Researcher: The target is a DUF3572 domain-containing protein from Devosia: MPKTLELTSRSLGDLCLHQLAENPAQLAEFMTMTGYSPDALRRAAGGDGLDRGLIDYFAANEALLLTLCANNSFKPDDFMRVWARLNPAG

The starting nanobody is: QLQLVESGGGLVQAGGSLRLSCTASGSTAVMGWFRQGPGKEREFVAVIIWKSSFTYYVDSVKGRFTISRDNAKNTLYLQMNSLKSEDTAVYYCAARILVFDRDWYWGKGTRVTVSS

Folding the sequences together gives this model.
Amino acid sequence: MPKTLELTSRSLGDLCLHQLAENPAQLAEFMTMTGYSPDALRRAAGGDGLDRGLIDYFAANEALLLTLCANNSFKPDDFMRVWARLNPAG
Amino acid sequence: QLQLVESGGGLVQAGGSLRLSCTASGSTAVMGWFRQGPGKEREFVAVIIWKSSFTYYVDSVKGRFTISRDNAKNTLYLQMNSLKSEDTAVYYCAARILVFDRDWYWGKGTRVTVSS
Repeated sequence: MPKTLELTSRSLGDLCLHQLAENPAQLAEFMTMTGYSPDALRRAAGGDGLDRGLIDYFAANEALLLTLCANNSFKPDDFMRVWARLNPAG
Repeated sequence: QLQLVESGGGLVQAGGSLRLSCTASGSTAVMGWFRQGPGKEREFVAVIIWKSSFTYYVDSVKGRFTISRDNAKNTLYLQMNSLKSEDTAVYYCAARILVFDRDWYWGKGTRVTVSS
């Protein structure tokens, strides 16, 4: 089954968070740049707010986005389609 | 307060080309174009994320429209080629100062009319 057919903000947020969790330096930088404490991040996990923040963060960071795509077998365009759906007019 | 001023709209025959411009009054993390056709809701056209240079286009304009930016002029462009009547709309420049912003800043719009 193609991952692009099931790629949603919820699933993409989970993939983004998983990548940060496996890479302590990346996670630390994310928390610094966004202001999340470890406790706040734990409480926010699985929620729409964190998912959107993760997706926005990865969209602005080429290395993170490309690594995520490679590890999960989807294209940057697939990622950006989800981003665009989260950023509608109005 | 961020100000966005669009220009370049006009009347053009189908198959023709037009280039829209948008000058921003300050630094932005994300810029893009939306459009609103007669009797329709505003819809996404194209976006560029400045830091990563990733772009994304709605399917209906892929291969025909190109989004770009001139840093020296703080100006966003939309090159529109092979125009079709369904491209007729008011085109709005949109921006976010920070990538995490939830709301867009909007220009006043520039009208594009594609005639047959």

How does it sit?

Modeller: Every structure and binding effect here is inferred by computation, not measured. Numbering runs sequentially along each chain, without an antibody scheme. The nanobody's Ile49, Phe54 and Tyr56 gather around target Met80 on a helical surface. Its Val99 and Phe100 meet target Asp56, while its Trp104 spans target Trp83 and the following loop.

Researcher: With that design as the reference, what does Tyr56Glu do in the nanobody?

Modeller: Tyr56 lies against target Asp77, Met80, Arg81 and Ala84. The mutant ranks far worse and cannot be placed reliably. Glutamate probably sacrifices ring packing while bringing negative charge near target Asp77.

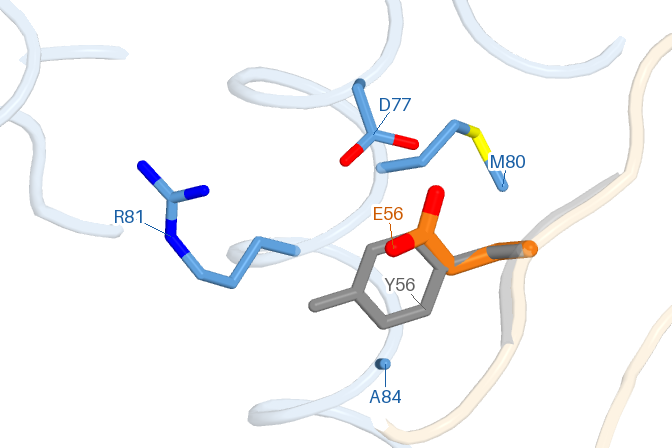
Tyr56Glu is overlaid on the reference pose, with the old side chain gray, the new one orange, and target Asp77, Met80, Arg81 and Ala84 blue. These views use one predicted model apiece and draw its polar contacts as dashes; the text goes by what most predictions agree on, which may be fewer bonds.

Researcher: And Ser52Phe+Tyr56Val?

Modeller: This replaces the same tyrosine plus Ser52, which hydrogen-bonds to the target's Ala59 backbone and touches its Ala60 and Glu62. Predicted binding is greatly reduced, with no dependable pose. Phenylalanine cannot make serine's bond and valine covers less surface than tyrosine, so either could be responsible.

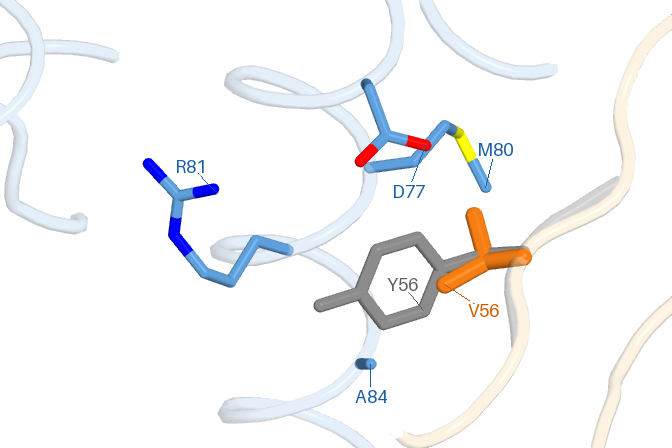
Tyr56Val is overlaid beside target Asp77, Met80, Arg81 and Ala84.

Researcher: What about Tyr56Lys+Arg96Gln?

Modeller: Here the tyrosine goes along with Arg96, which touches and hydrogen-bonds to target Asn87. The pair is predicted to be highly damaging, leaving the pose uncertain. Positive charge may be no substitute for the ring, though glutamine could contribute too.

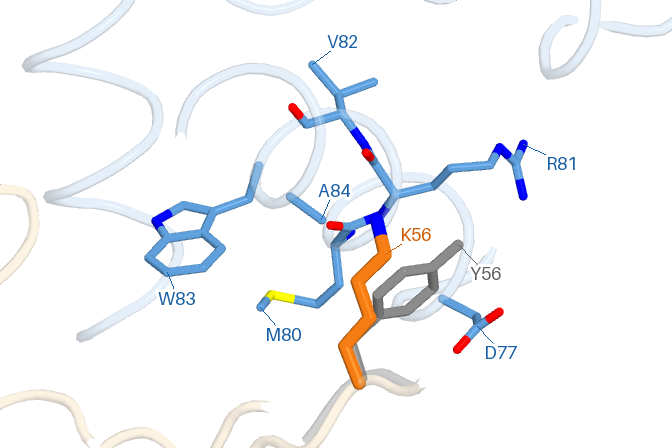
Tyr56Lys is overlaid near target Asp77, Met80, Arg81 and Trp83.

Researcher: How does Phe54Ile fare?

Modeller: Phe54 rests against target Glu62, Leu65, Leu66, Pro76 and Met80. The mutant ranks worse, and its placement is unclear. Isoleucine is still hydrophobic, but its shorter, branched shape may reach this mostly nonpolar patch poorly.

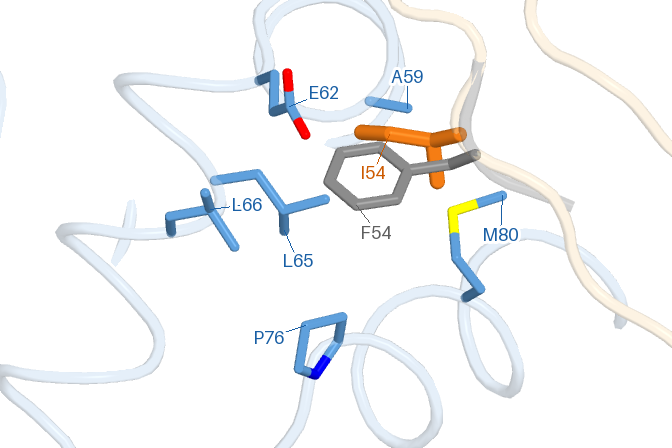
Phe54Ile appears with target Glu62, Leu65, Leu66, Pro76 and Met80.

Researcher: And Lys51Ala+Val99Ile?

Modeller: Lys51 only grazes target Ala60, and Val99 touches target Asp56. The modelled interface improves greatly, making this the reference. Ala51 remains peripheral, while Ile99 reaches both target Asp56 and Ala60. The nanobody's Trp104 gains a hydrogen bond to the target's Asn87 backbone and contact with its Ala89, although nanobody Phe100 loses target Thr34. Fuller packing by isoleucine is a plausible reason, but neither mutation is assessed alone.

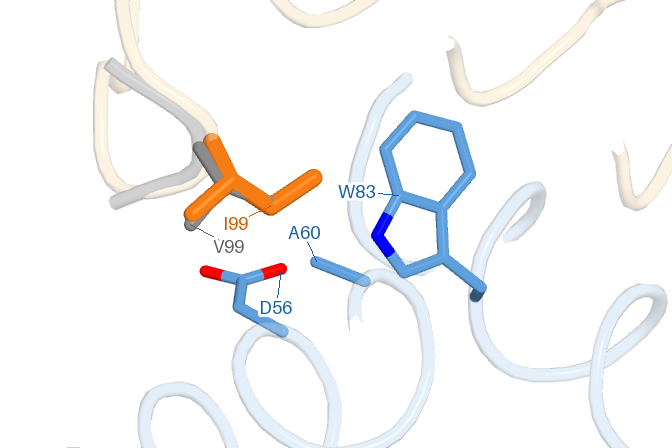
Val99Ile appears with target Asp56, Ala60 and Trp83.

Researcher: From there, what does Tyr56Ile+Trp104Ile do?

Modeller: Tyr56 now adds a hydrogen bond with target Arg81 to its packing. Trp104 touches target Trp83 and Ala89 and bonds to the backbone of target Asn87 and Pro88. The mutant ranks far worse, without a trustworthy pose. Losing two aromatic rings and their hydrogen bonds is the likely cause.

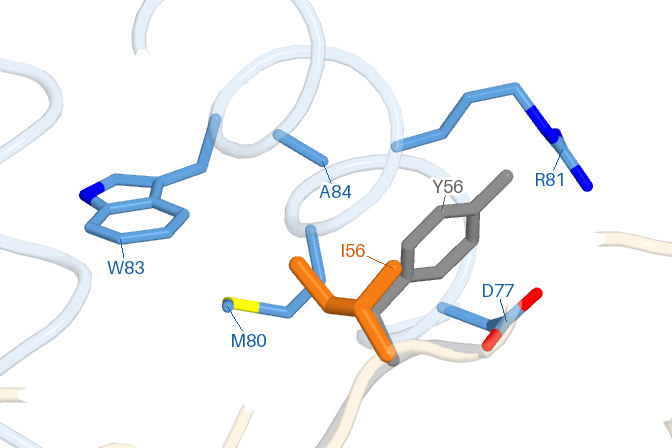
Tyr56Ile is overlaid among target Asp77, Met80, Arg81, Trp83 and Ala84.

Researcher: What about Tyr56Glu on this reference?

Modeller: The tyrosine has those same contacts, including the bond to target Arg81. The mutation is again predicted to be strongly deleterious, with no settled placement. The changes at nanobody positions 51 and 99 apparently cannot compensate for the ring.

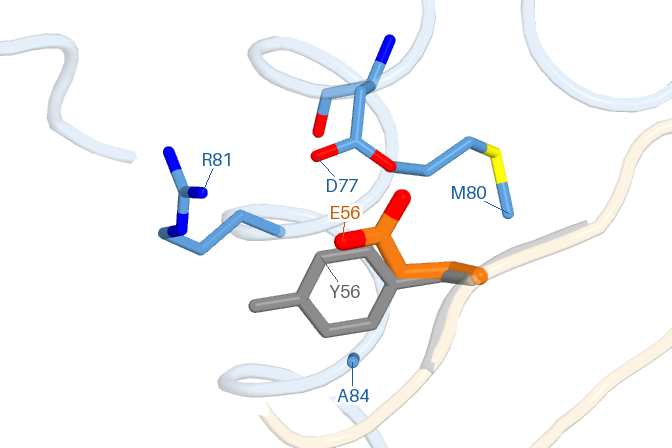
Tyr56Glu is overlaid against target Asp77, Met80, Arg81 and Ala84.

Researcher: And Ile99Asn+Arg102Gln?

Modeller: Ile99 contacts target Asp56 and Ala60. Arg102 forms a salt bridge with that aspartate but also sits near the positive target Arg52. The modelled interface deteriorates sharply, and the pose becomes unreliable. Lost nonpolar packing and charge pairing may outweigh any relief from repulsion.

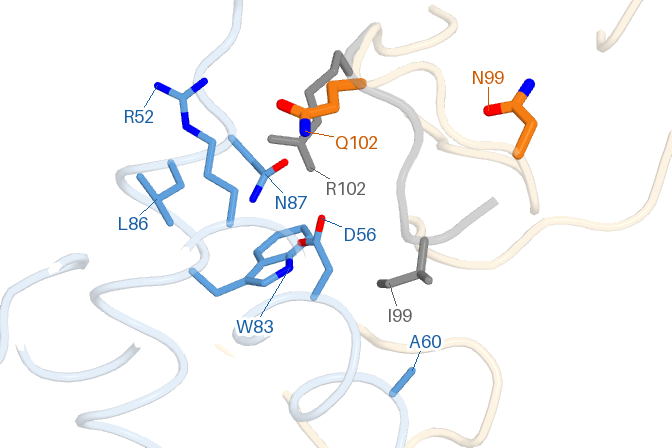
Ile99Asn+Arg102Gln is overlaid near target Arg52, Asp56, Ala60 and Trp83.

Researcher: What happens with Phe54Ile+Ile99Pro?

Modeller: Phe54 covers the patch around target Leu65, while Ile99 meets target Asp56 and Ala60. The mutant ranks far worse and has no clear placement. Phe54Ile is already unfavorable alone in the starting design, and proline may also distort the nanobody's loop.

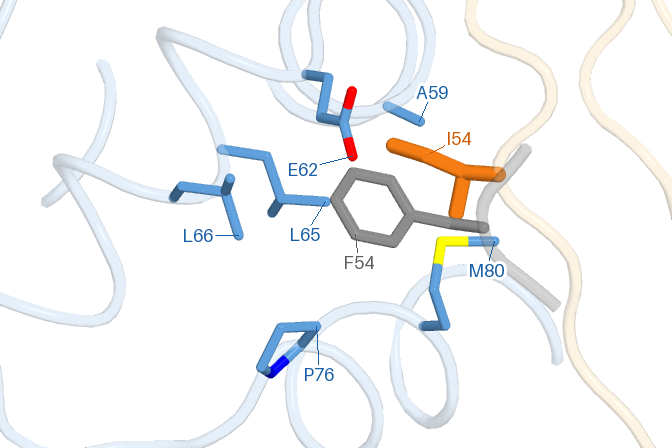
Phe54Ile is shown facing target Leu65, Leu66, Pro76 and Met80.

Researcher: And Ile99Arg+Trp104Glu?

Modeller: That changes the same isoleucine and the tryptophan linking target Trp83 to the following loop. Predicted binding is much reduced, and the new contacts are uncertain. Charged groups probably fit poorly where these largely nonpolar side chains sit.

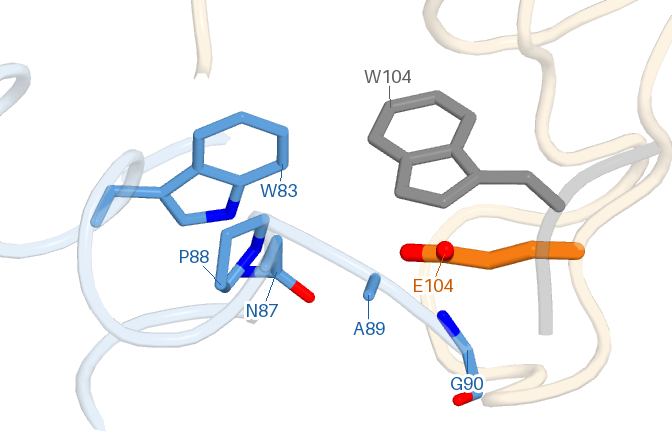
Trp104Glu appears with target Trp83, Asn87, Pro88 and Ala89.

Researcher: How about Trp50Leu?

Modeller: Trp50 has no consistent contact with the target. The mutation is predicted to be beneficial and joins the reference. Leucine has no consistent contact either, so the contacts do not explain the gain.

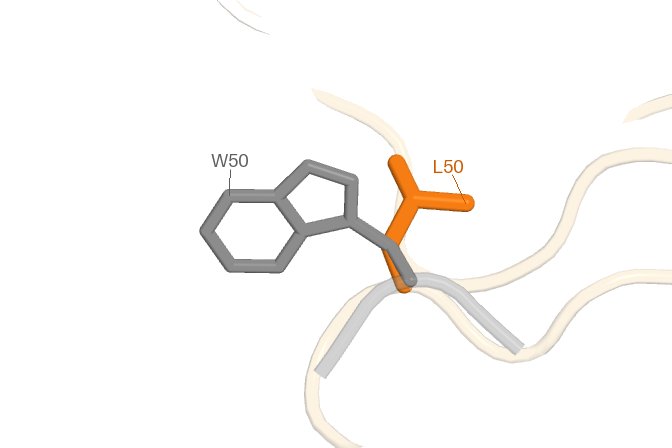
Trp50Leu is shown with no target residue close enough to draw.

Researcher: And Ser53Gly?

Modeller: Ser53 also lacks a regular partner on the target. The mutation is predicted to be neutral, so the reference keeps serine. Glycine gains no partner, suggesting this side chain matters little.

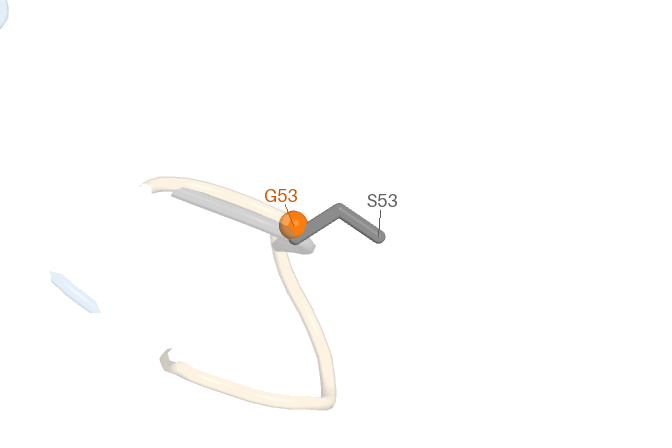
Ser53Gly is shown without any nearby target residue.

Researcher: What does Phe54Met+Phe100Thr do?

Modeller: Phe54 occupies the patch around target Leu65, and Phe100 lies against target Thr34, Gly53, Asp56 and Tyr57. Predicted binding is essentially unchanged, and the reference stays. Met54 retains target Leu65 and Met80, Thr100 just brushes target Asp56, and nanobody Ile99 loses target Ala60. Flexible methionine may fit where isoleucine does not, but the contacts do not explain why so much lost packing is tolerated.

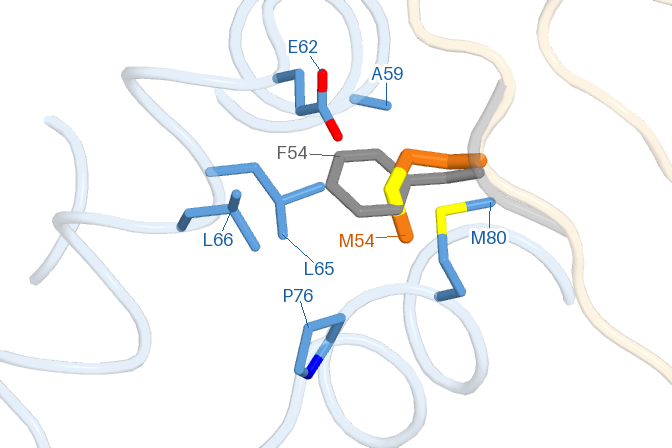
Phe54Met appears with target Glu62, Leu65, Leu66, Pro76 and Met80.

Researcher: And Ile49Leu+Thr55Pro?

Modeller: Ile49 nestles among target Ala59, Ala60, Met80 and Trp83, whereas Thr55 only skims target Asp77 and Met80. The pair is predicted to be very damaging, with no reliable pose. Leucine's different branching could spoil the central fit, or proline could disturb the backbone between nanobody Phe54 and Tyr56.

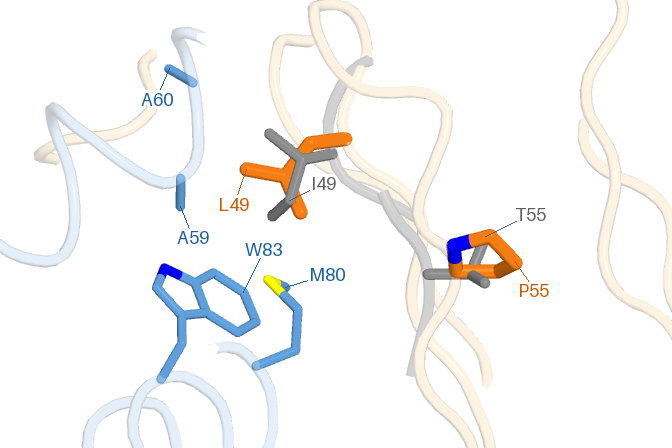
Ile49Leu+Thr55Pro appears with target Ala59, Ala60, Met80 and Trp83.

Researcher: What about Phe100Leu+Trp104Leu?

Modeller: Phe100 covers the patch around target Tyr57, and Trp104 engages target Trp83 and the loop backbone. The mutant ranks far worse, its placement unresolved. Since threonine at position 100 is tolerated in another pair, suspicion falls on losing tryptophan's ring and hydrogen bonding, though that change is not isolated.

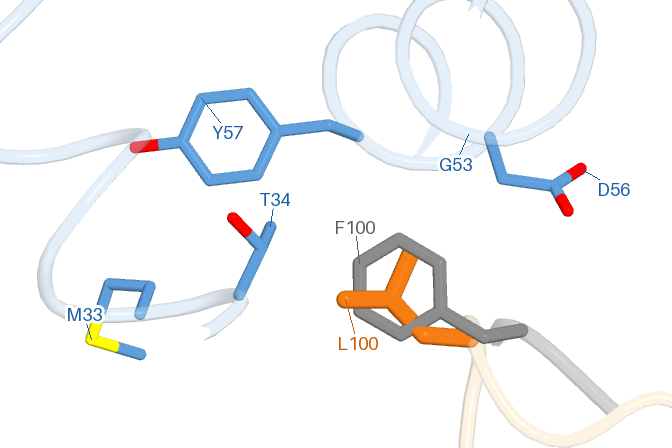
Phe100Leu is shown beside target Thr34, Gly53, Asp56 and Tyr57.

Researcher: And Ser52Gly?

Modeller: Ser52 bonds to the target's Ala59 backbone, beside its Ala60 and Glu62. The modelled interface deteriorates severely, and no convincing pose emerges. Glycine removes the hydroxyl and adds flexibility, probably loosening a polar anchor.

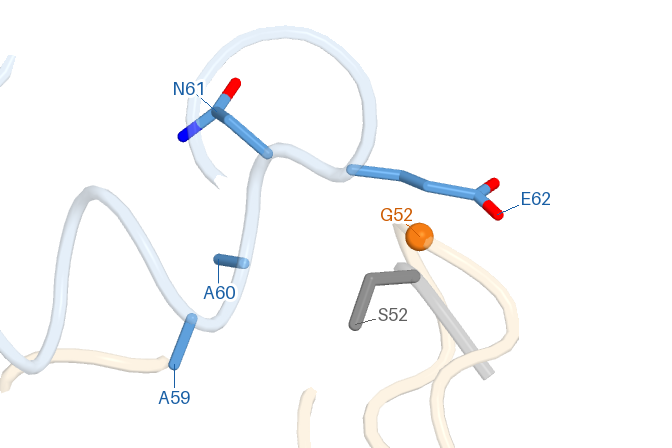
Ser52Gly appears with target Ala59, Ala60, Asn61 and Glu62.

Researcher: How does Ser52Asn+Tyr56Asn compare?

Modeller: Ser52 and Tyr56 hydrogen-bond to target Ala59 and Arg81 respectively, besides packing nearby. Predicted binding is greatly reduced, with the pose in doubt. Asparagine can form hydrogen bonds, but probably reproduces neither serine's compact geometry nor tyrosine's broad face.

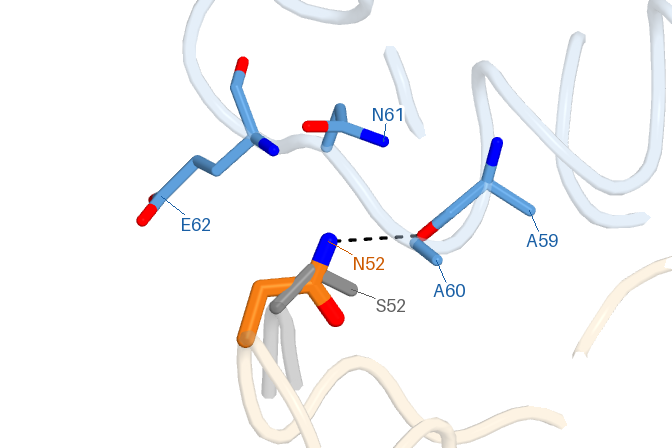
Ser52Asn is shown beside target Ala59, Ala60, Asn61 and Glu62.

Researcher: And Ser53Gly+Arg96Lys?

Modeller: Ser53 has no lasting target contact, while Arg96 touches and bonds to target Asn87. This mutant ranks better and becomes the reference. Gly53 still has no partner. Lys96 keeps arginine's interactions and adds packing against target Trp83, though nanobody Trp104 loses target Ala89. Because Ser53Gly alone is neutral, lysine probably supplies the gain, perhaps by resting its chain against the target's ring.

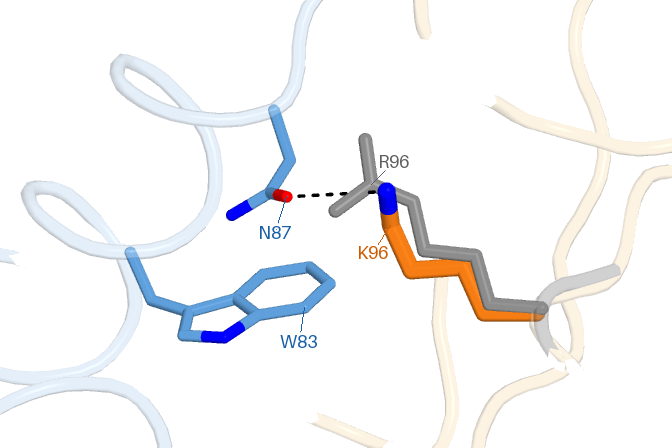
Arg96Lys appears with target Trp83 and Asn87.

Researcher: Which design ranks best overall?

Modeller: The one carrying Trp50Leu+Lys51Ala+Ser53Gly+Arg96Lys+Val99Ile, which ranks far better than the start and has a confidently modelled interface.

Its sequence is: QLQLVESGGGLVQAGGSLRLSCTASGSTAVMGWFRQGPGKEREFVAVIILASGFTYYVDSVKGRFTISRDNAKNTLYLQMNSLKSEDTAVYYCAAKILIFDRDWYWGKGTRVTVSS

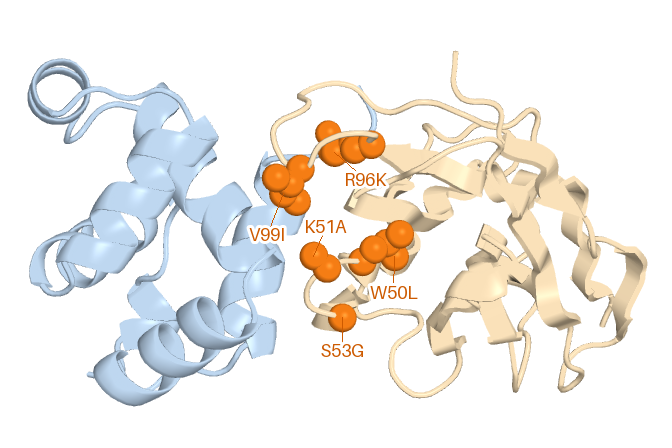
The final complex shows the target in pale blue, the nanobody in pale orange, and side chains that differ from the start as orange spheres.

Researcher: So what does this target want from a binder?

Modeller: The predictions favor a small hydrogen-bonding serine at nanobody position 52 against the target's Ala59 backbone, and a broad tyrosine at 56 over target Met80 and Arg81. They also support a hydrophobic Ile49 at the center and an aromatic, hydrogen-bonding Trp104 by the target's loop, although that evidence comes from paired mutations.

Elsewhere on the nanobody, they favor phenylalanine or possibly methionine at 54, lysine at 96, nonpolar Ile99 together with Ala51, and leucine at 50 for reasons the contacts leave open. Positions 53 and, less certainly, 100 allow some latitude. They argue against glutamate at 56, glycine at 52 and isoleucine at 54, and against combinations that remove the rings at 56 or 104, make 99 polar or charged, or put proline at 55 or 99.